Substitutions in a nanobody against a RelE/StbE family toxin

The starting design is a 124-residue nanobody that sits against a mostly helical face of its target, a bacterial RelE/StbE family mRNA interferase toxin from a type II toxin-antitoxin system.

Target sequence: MARYTLDIKPSARKELERLSDKLLANLVSRIDGLVVSPRPSACKKLRGYKDLWRIRFGDHRIVYIIDDDHKTVSVTRIAHRRDVYEQ

Starting nanobody: EVQLLESGGGEVQPGGSLRLSCAASGFTFSDYIMSWYRQAPGKQREWVSTILRSGLTFYAESVKGRFTISRDNAKNTLYLQMSSLRAEDTAVYYCAKARGSDTDFLTESEYDYWGQGTLVTVKP

This is the structural model for those sequences.
Amino acid sequence: MARYTLDIKPSARKELERLSDKLLANLVSRIDGLVVSPRPSACKKLRGYKDLWRIRFGDHRIVYIIDDDHKTVSVTRIAHRRDVYEQ
Amino acid sequence: EVQLLESGGGEVQPGGSLRLSCAASGFTFSDYIMSWYRQAPGKQREWVSTILRSGLTFYAESVKGRFTISRDNAKNTLYLQMSSLRAEDTAVYYCAKARGSDTDFLTESEYDYWGQGTLVTVKP
Repeated sequence: MARYTLDIKPSARKELERLSDKLLANLVSRIDGLVVSPRPSACKKLRGYKDLWRIRFGDHRIVYIIDDDHKTVSVTRIAHRRDVYEQ
Repeated sequence: EVQLLESGGGEVQPGGSLRLSCAASGFTFSDYIMSWYRQAPGKQREWVSTILRSGLTFYAESVKGRFTISRDNAKNTLYLQMSSLRAEDTAVYYCAKARGSDTDFLTESEYDYWGQGTLVTVKP
């Protein structure tokens, strides 16, 4: 399996910095797993957007873009589920 | 089977530097989160630093800016570069392998294999 590179965008980094240490560790571990498996069984493609995906953990969602041509996963948001709109 | 062999410990003056290495075998090194822990005499083992499969790094507050974790996946080796060492850094340092991909890397029980440790002594 080809390994992806990970890019956590500044907005997502800022959102991660607000989390408790335990929640941060769990979410970052899930993000890290995307470099091996960018479409885990829990992922969902967001309608109306090219290559925009999300995975859930608790009340949070990791929103990311997959670029298969360049083997890159770009994390764009870490949001509470009620704050994630139709992106 | 899985083996983690630490090296590079020794005695150093305050303000000095050491580089620890952890040679890994028996598993696909690049697939796992790796951490350094340390245990001073009479104290609980404490987390020092973690490096993720993606290369992202995290540090305990007490070592930020002084320690640098790194990994060389081609050599199956984990490193800890320690600088500006202080007496309170004296401890046995352990290399640890996380059990899976969805690991809470701050939780010690998520690490299933540990090395025997290497002693770092910072002179008073």

Numbering runs sequentially along each chain, not by an antibody scheme. In the binder's CDR2, Leu52, Arg53 and Ser54 gather around target Asp32, while Leu56 and Phe58 rest against target Leu6 and Val28. CDR3 residues 102 to 106 follow the target helix from Arg30 back to Asp21, and Ser30 in CDR1 reaches target Arg3. All structures are modelled, and every binding outcome is a prediction from them, not a measurement. Each trial modifies the baseline, the best design so far.

Trial 1. What does L56I do in CDR2? Result: Predicted binding is weaker. Binder Leu56 lay against target Leu6, and the variant cannot be placed reliably. Isoleucine is similarly hydrophobic but branches nearer the backbone, which may fit less well.

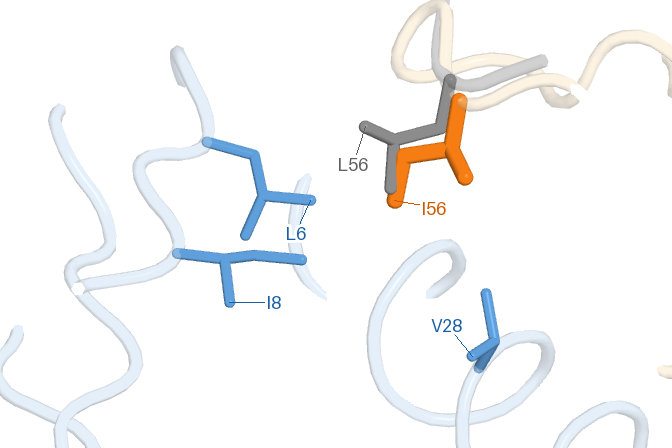
L56I near target Leu6, Ile8 and Val28, with the old side chain gray, the new one orange and target residues blue. Each close-up shows one of several predicted models, with close polar atoms joined by dashes; a bond that most other predictions lack is treated as absent in the text.

Trial 2. How do R53Y, L56A and F105M fare together? Result: The variant greatly underperforms in silico. It gives up the arginine that formed a salt bridge with target Asp32 and alters side chains that touched target Leu6, Ala25 and Val28. No dependable pose emerges to show which matters most.

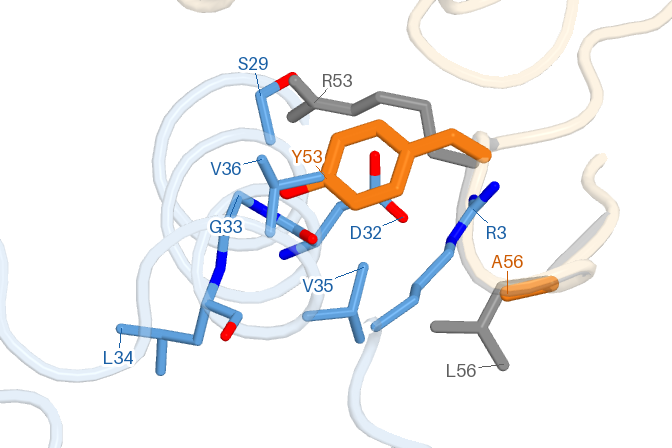
R53Y and L56A laid onto the earlier pose, near target Arg3, Asp32 and Val35.

Trial 3. What follows from S30Y, S54W and F105S? Result: Predicted binding is much weaker. Binder Ser54 hydrogen-bonded to target Asp32, where tryptophan may be too bulky. The contacts of binder Ser30 and Phe105 are also at risk, but the new pose is uncertain.

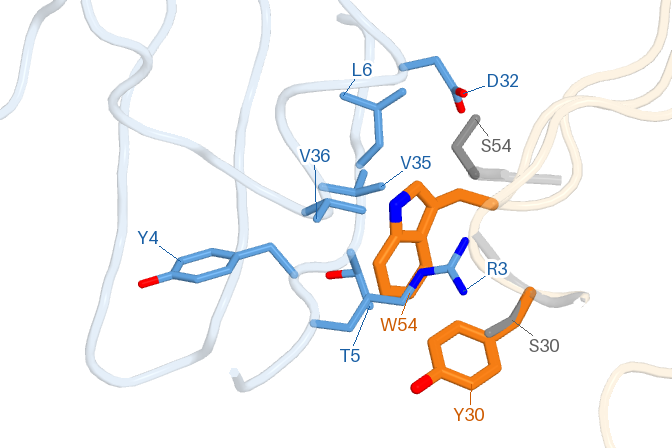
S54W and S30Y laid onto the earlier pose, near target Arg3, Leu6 and Asp32.

Trial 4. What does D104N do in CDR3? Result: This is a better predicted binder and becomes the baseline. Binder Asp104 simply touched target Asn26; Asn104 also hydrogen-bonds to it and reaches target Ala25. The amide supplies a hydrogen-bond donor that aspartate lacks, a plausible source of the gain.

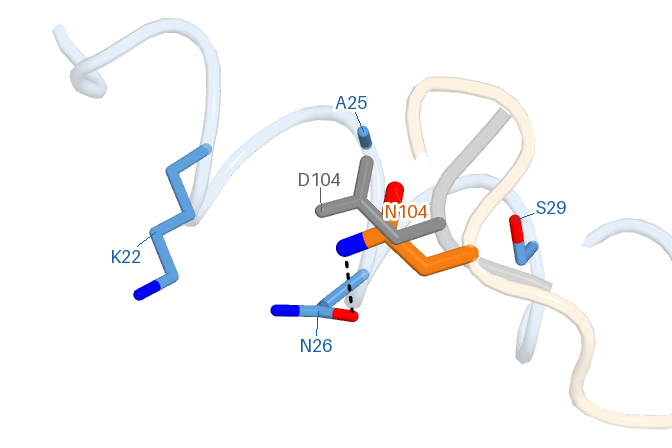
D104N beside target Ala25, Asn26 and Ser29.

Trial 5. How do L52F and T103I compare with the baseline? Result: Predicted binding is much stronger, and both are carried forward. In the baseline, binder Leu52 touched only target Asp32, whereas Phe52 also covers Val28. Binder Ile103 keeps the backbone hydrogen bond to target Ser29. Elsewhere, CDR2 gains packing against target Ile8, Asp32 and Val35, although binder Asn104 loses target Asn26 and binder Leu106 loses target Ala25. The ring may seat CDR2 more snugly, but neither substitution is tested alone.

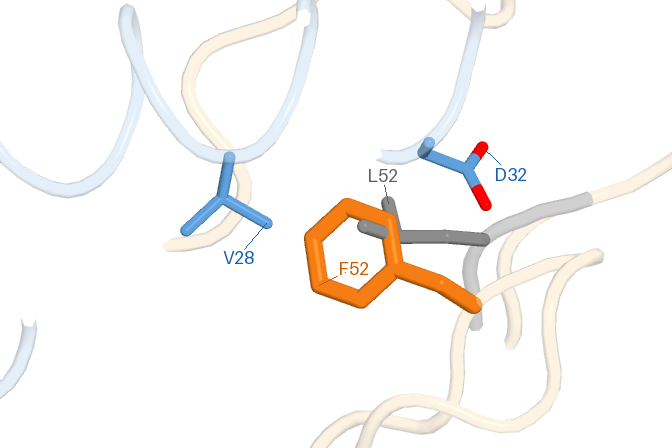
L52F beside target Val28 and Asp32.

Trial 6. What happens with R53V and F105W? Result: The pair makes a far poorer predicted binder. Binder Val53 keeps the backbone hydrogen bond to target Asp32 but loses arginine's packing and salt bridge, a likely cost. Binder Trp105 touches target Leu24 and Ala25 as phenylalanine did, while other binder contacts with target Arg13, Ala25 and Ser29 disappear.

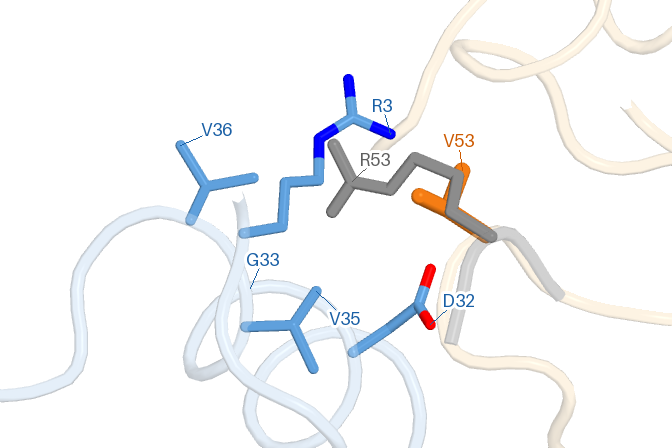
R53V near target Arg3, Asp32 and Val35.

Trial 7. What is the effect of D102I, I103T and F105Y? Result: Predicted binding is far weaker. Uncharged binder Ile102 cannot keep aspartate's salt bridge to target Arg30. Binder Thr103 only grazes the helix, without the backbone bond to target Ser29, and binder Tyr105 loses target Leu24. CDR2 also lets go of target Arg13, so the cost may be shared.

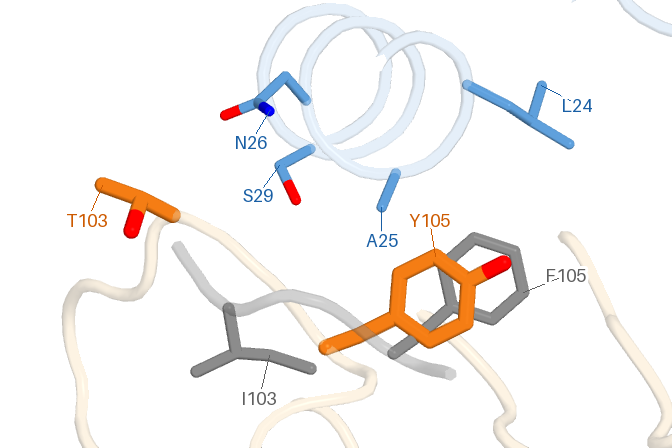
F105Y and I103T near target Leu24, Ala25 and Ser29.

Trial 8. How does the design respond to D31Y, F52N and S101Y? Result: It underperforms by a wide margin in silico. In the baseline, binder Asp31 formed a salt bridge with target Arg3, Phe52 covered target Val28, and Ser101 brushed target Ser29. Losing the charge and the ring probably hurts, though no reliable pose confirms this.

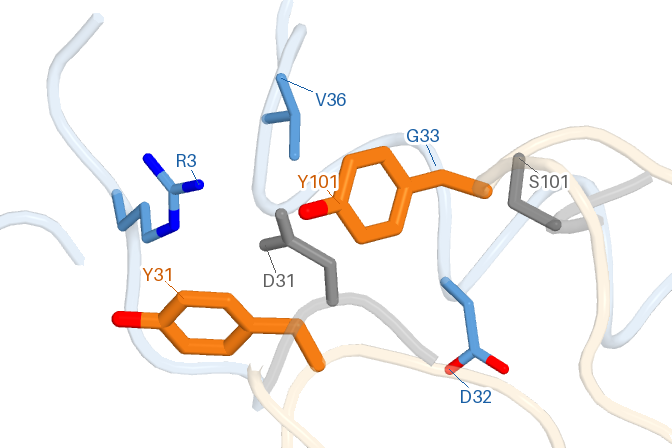
S101Y and D31Y with target Arg3, Asp32 and Val36.

Trial 9. What does adding a hydroxyl through F58Y do? Result: Predicted binding weakens. The binder's ring still meets target Leu24 and Val28 but leaves Arg13, which also loses its backbone hydrogen bond with binder Thr57. Accommodating the hydroxyl may shift this edge of CDR2.

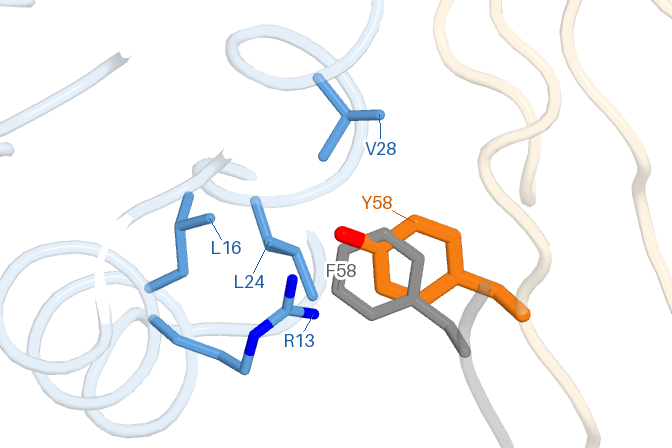
F58Y among target Arg13, Leu24 and Val28.

Trial 10. What comes of R53Y, S54Y and F58W? Result: This is a much poorer predicted binder, with no trustworthy pose. Binder Arg53 and Ser54 supplied polar bonds to target Asp32, and Phe58 lay against target Arg13, Leu24 and Val28. The new rings remove a charge and may crowd the site.

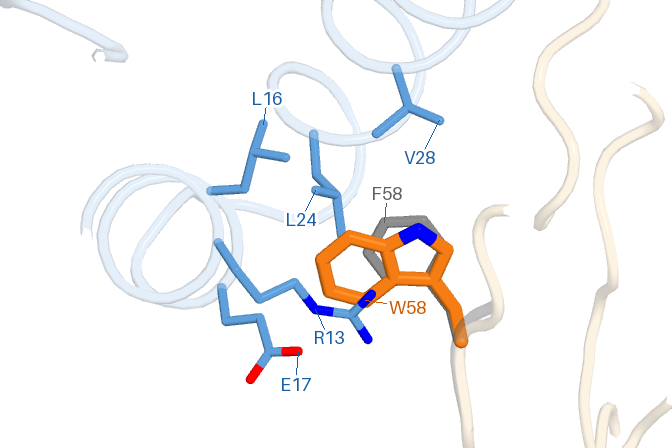
F58W laid onto the earlier pose, near target Arg13, Leu24 and Val28.

Trial 11. How do R53P, L56V and T57S fare? Result: Predicted binding is far weaker. The original binder residues contacted target Asp32, Ile8 and Arg13, respectively. Proline removes the positive charge and may distort the loop, but the variant's placement is too uncertain to tell.

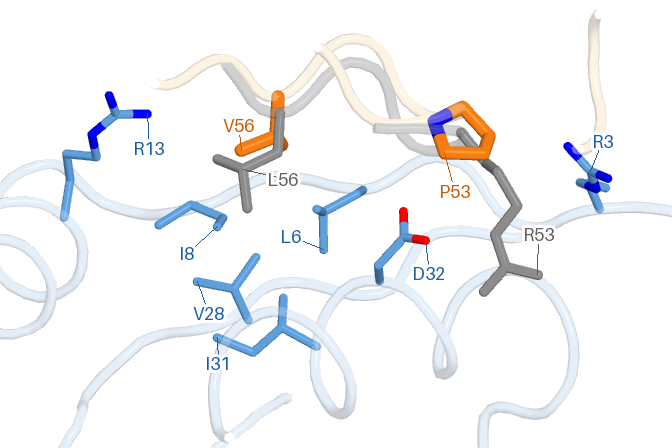
L56V and R53P laid onto the earlier pose, near target Leu6, Ile8 and Asp32.

Trial 12. What if T57W accompanies F58Y? Result: The variant underperforms in silico. Binder Trp57 leans against target Arg13 in place of the earlier backbone hydrogen bond, and binder Tyr58 again misses that arginine. The new packing apparently does not repay these losses.

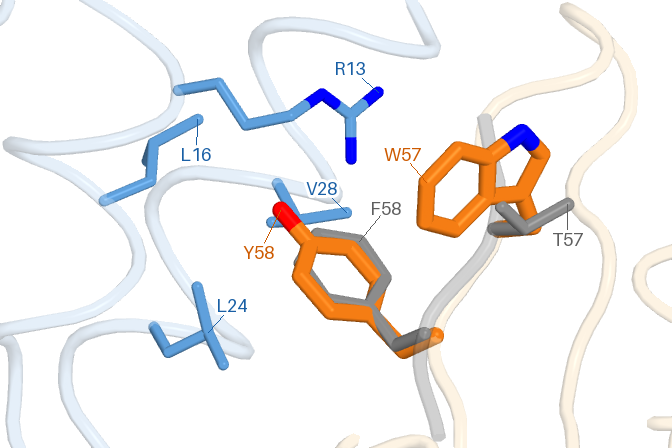
F58Y and T57W near target Arg13, Leu24 and Val28.

Trial 13. What do F58Q and S101F do? Result: They give much weaker predicted binding. Binder Gln58 keeps target Leu24 and Val28 but loses Arg13, and binder Phe101 finds no lasting contact. Binder Thr57, Asn104 and Phe105 lose contacts too. A polar amide probably suits the hydrophobic patch less well than a ring.

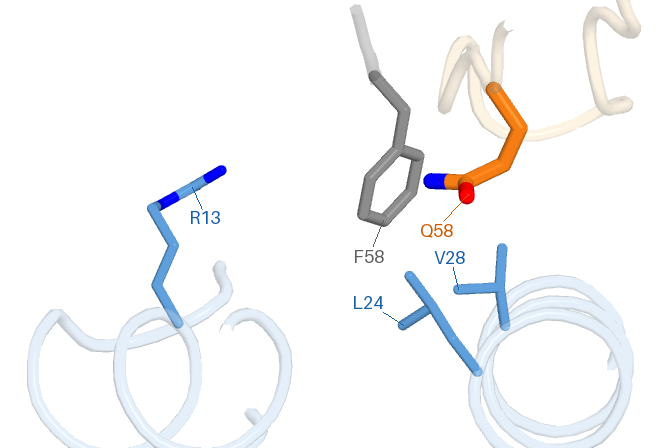
F58Q beside target Arg13, Leu24 and Val28.

Trial 14. What happens with L56M and I103H? Result: The design is a far poorer predicted binder. Binder Leu56 touched target Ile8, and Met56 adds target Leu6, Val28, Ile31 and Asp32. Binder His103, however, loses the backbone hydrogen bond to target Ser29. That loss may outweigh the wider packing, though methionine could carry its own cost.

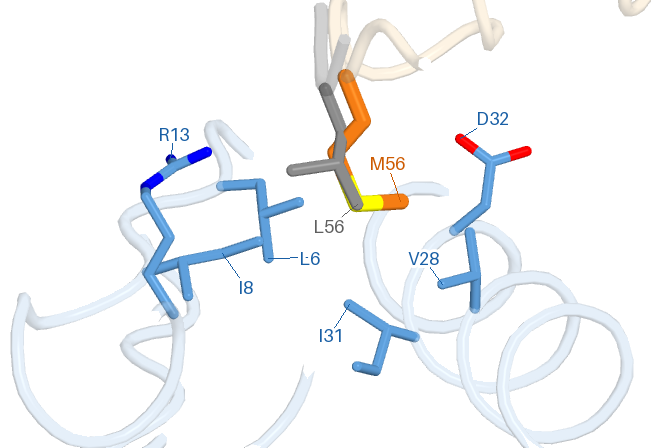
L56M among target Leu6, Ile8, Val28, Ile31 and Asp32.

Trial 15. What does F105Y do alone? Result: Predicted binding is weaker. The binder's ring keeps target Ala25 but loses Leu24, and binder Thr57 and Phe58 lose target Arg13. As these losses echo trial 7, the hydroxyl may disturb how the whole nanobody sits.

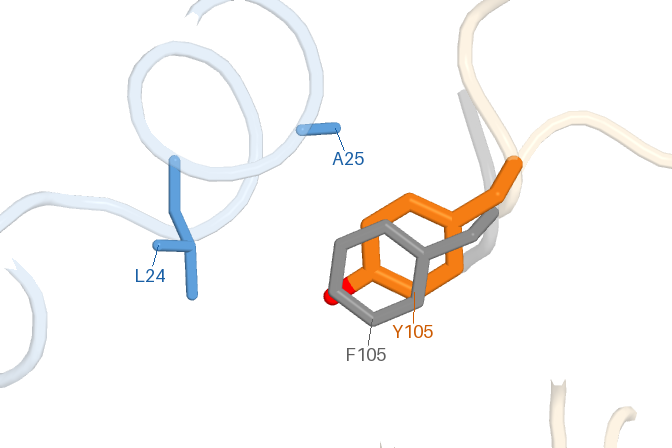
F105Y beside target Leu24 and Ala25.

Trial 16. How do T57Q, F105M and L106R compare? Result: In silico, they underperform the baseline. Binder Gln57 retains the backbone bond to target Arg13, and Arg106 adds a salt bridge to target Asp21. Binder Met105 has no stable contact where phenylalanine covered target Leu24 and Ala25, which may outweigh the new charge pair.

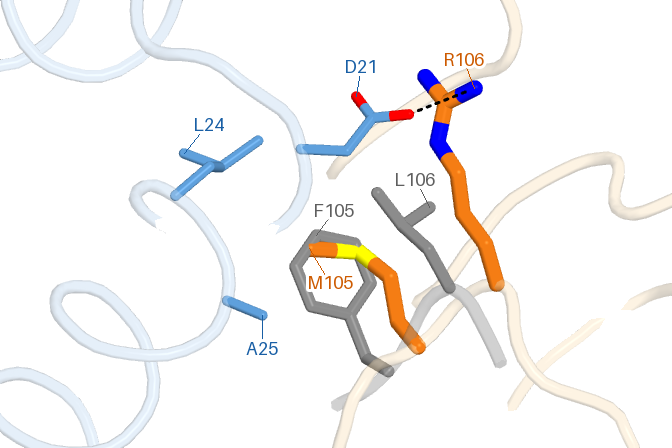
F105M and L106R near target Asp21, Leu24 and Ala25.

Trial 17. What follows from R99K, L106F and T107K? Result: The variant outperforms the baseline in silico and replaces it. Binder Phe106 keeps leucine's contact with target Asp21 and takes over target Leu24 from binder Phe105. Binder Ser101 gains a backbone hydrogen bond to target Ser29, and binder Leu56 moves from target Ile8 to Leu6. Positions 99 and 107 make no steady contact before or after, so the ring is a plausible contributor, but it is not isolated.

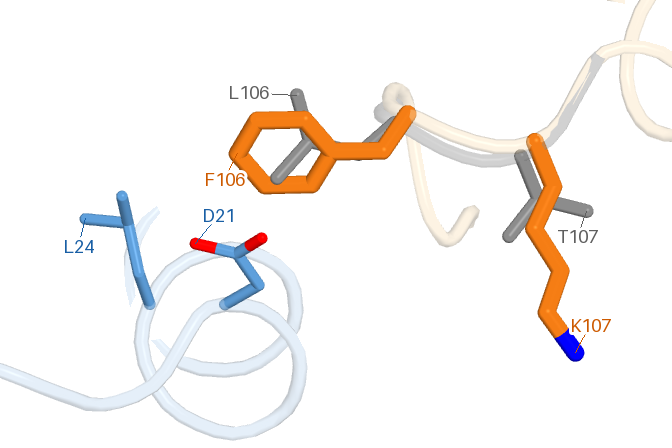
L106F and T107K with target Asp21 and Leu24.

Trial 18. What does R53Y do alone? Result: Predicted binding is much weaker. Binder Tyr53 rests against target Asp32 and Val35 but lacks arginine's salt bridge and backbone hydrogen bond, and binder Ile103 loses its bond to target Ser29. Packing seems a poor exchange for these polar interactions.

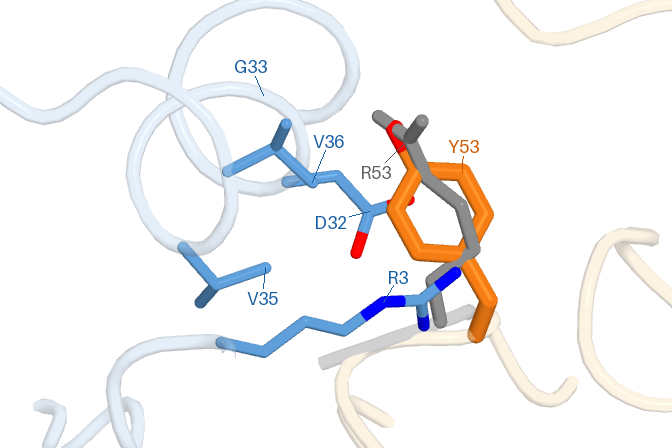
R53Y near target Asp32, Val35 and Val36.

The best design comes from trial 17. It carries L52F, R99K, T103I, D104N, L106F and T107K, has a confidently modelled interface, and is a far better predicted binder than the start.

Final nanobody: EVQLLESGGGEVQPGGSLRLSCAASGFTFSDYIMSWYRQAPGKQREWVSTIFRSGLTFYAESVKGRFTISRDNAKNTLYLQMSSLRAEDTAVYYCAKAKGSDINFFKESEYDYWGQGTLVTVKP

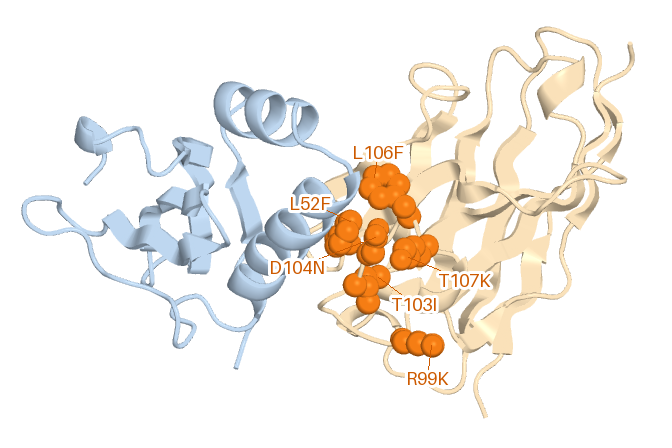
The final complex, with the target pale blue, the binder pale orange and side chains that differ from the start as orange spheres.

The predictions favor a binder that surrounds target Asp32 with a positive Arg53 and a small, hydrogen-bonding Ser54. They favor phenylalanine at binder positions 52, 58, 105 and 106, covering the hydrophobic strip of target Leu24, Ala25 and Val28, with leucine at 56 and a neutral amide at 104. Acidic binder residues at 31 and 102 pair with target Arg3 and Arg30, while backbone hydrogen bonds tie binder Thr57 to target Arg13 and binder Ser101 and Ile103 to target Ser29.

Single substitutions argue against tyrosine at binder positions 53, 58 and 105 and isoleucine at 56. Every variant lacking Arg53 is a far poorer predicted binder. Bulky rings at 54 or 101 and removal of the acids at 31 or 102 also look unfavorable, although that evidence comes only from combined substitutions.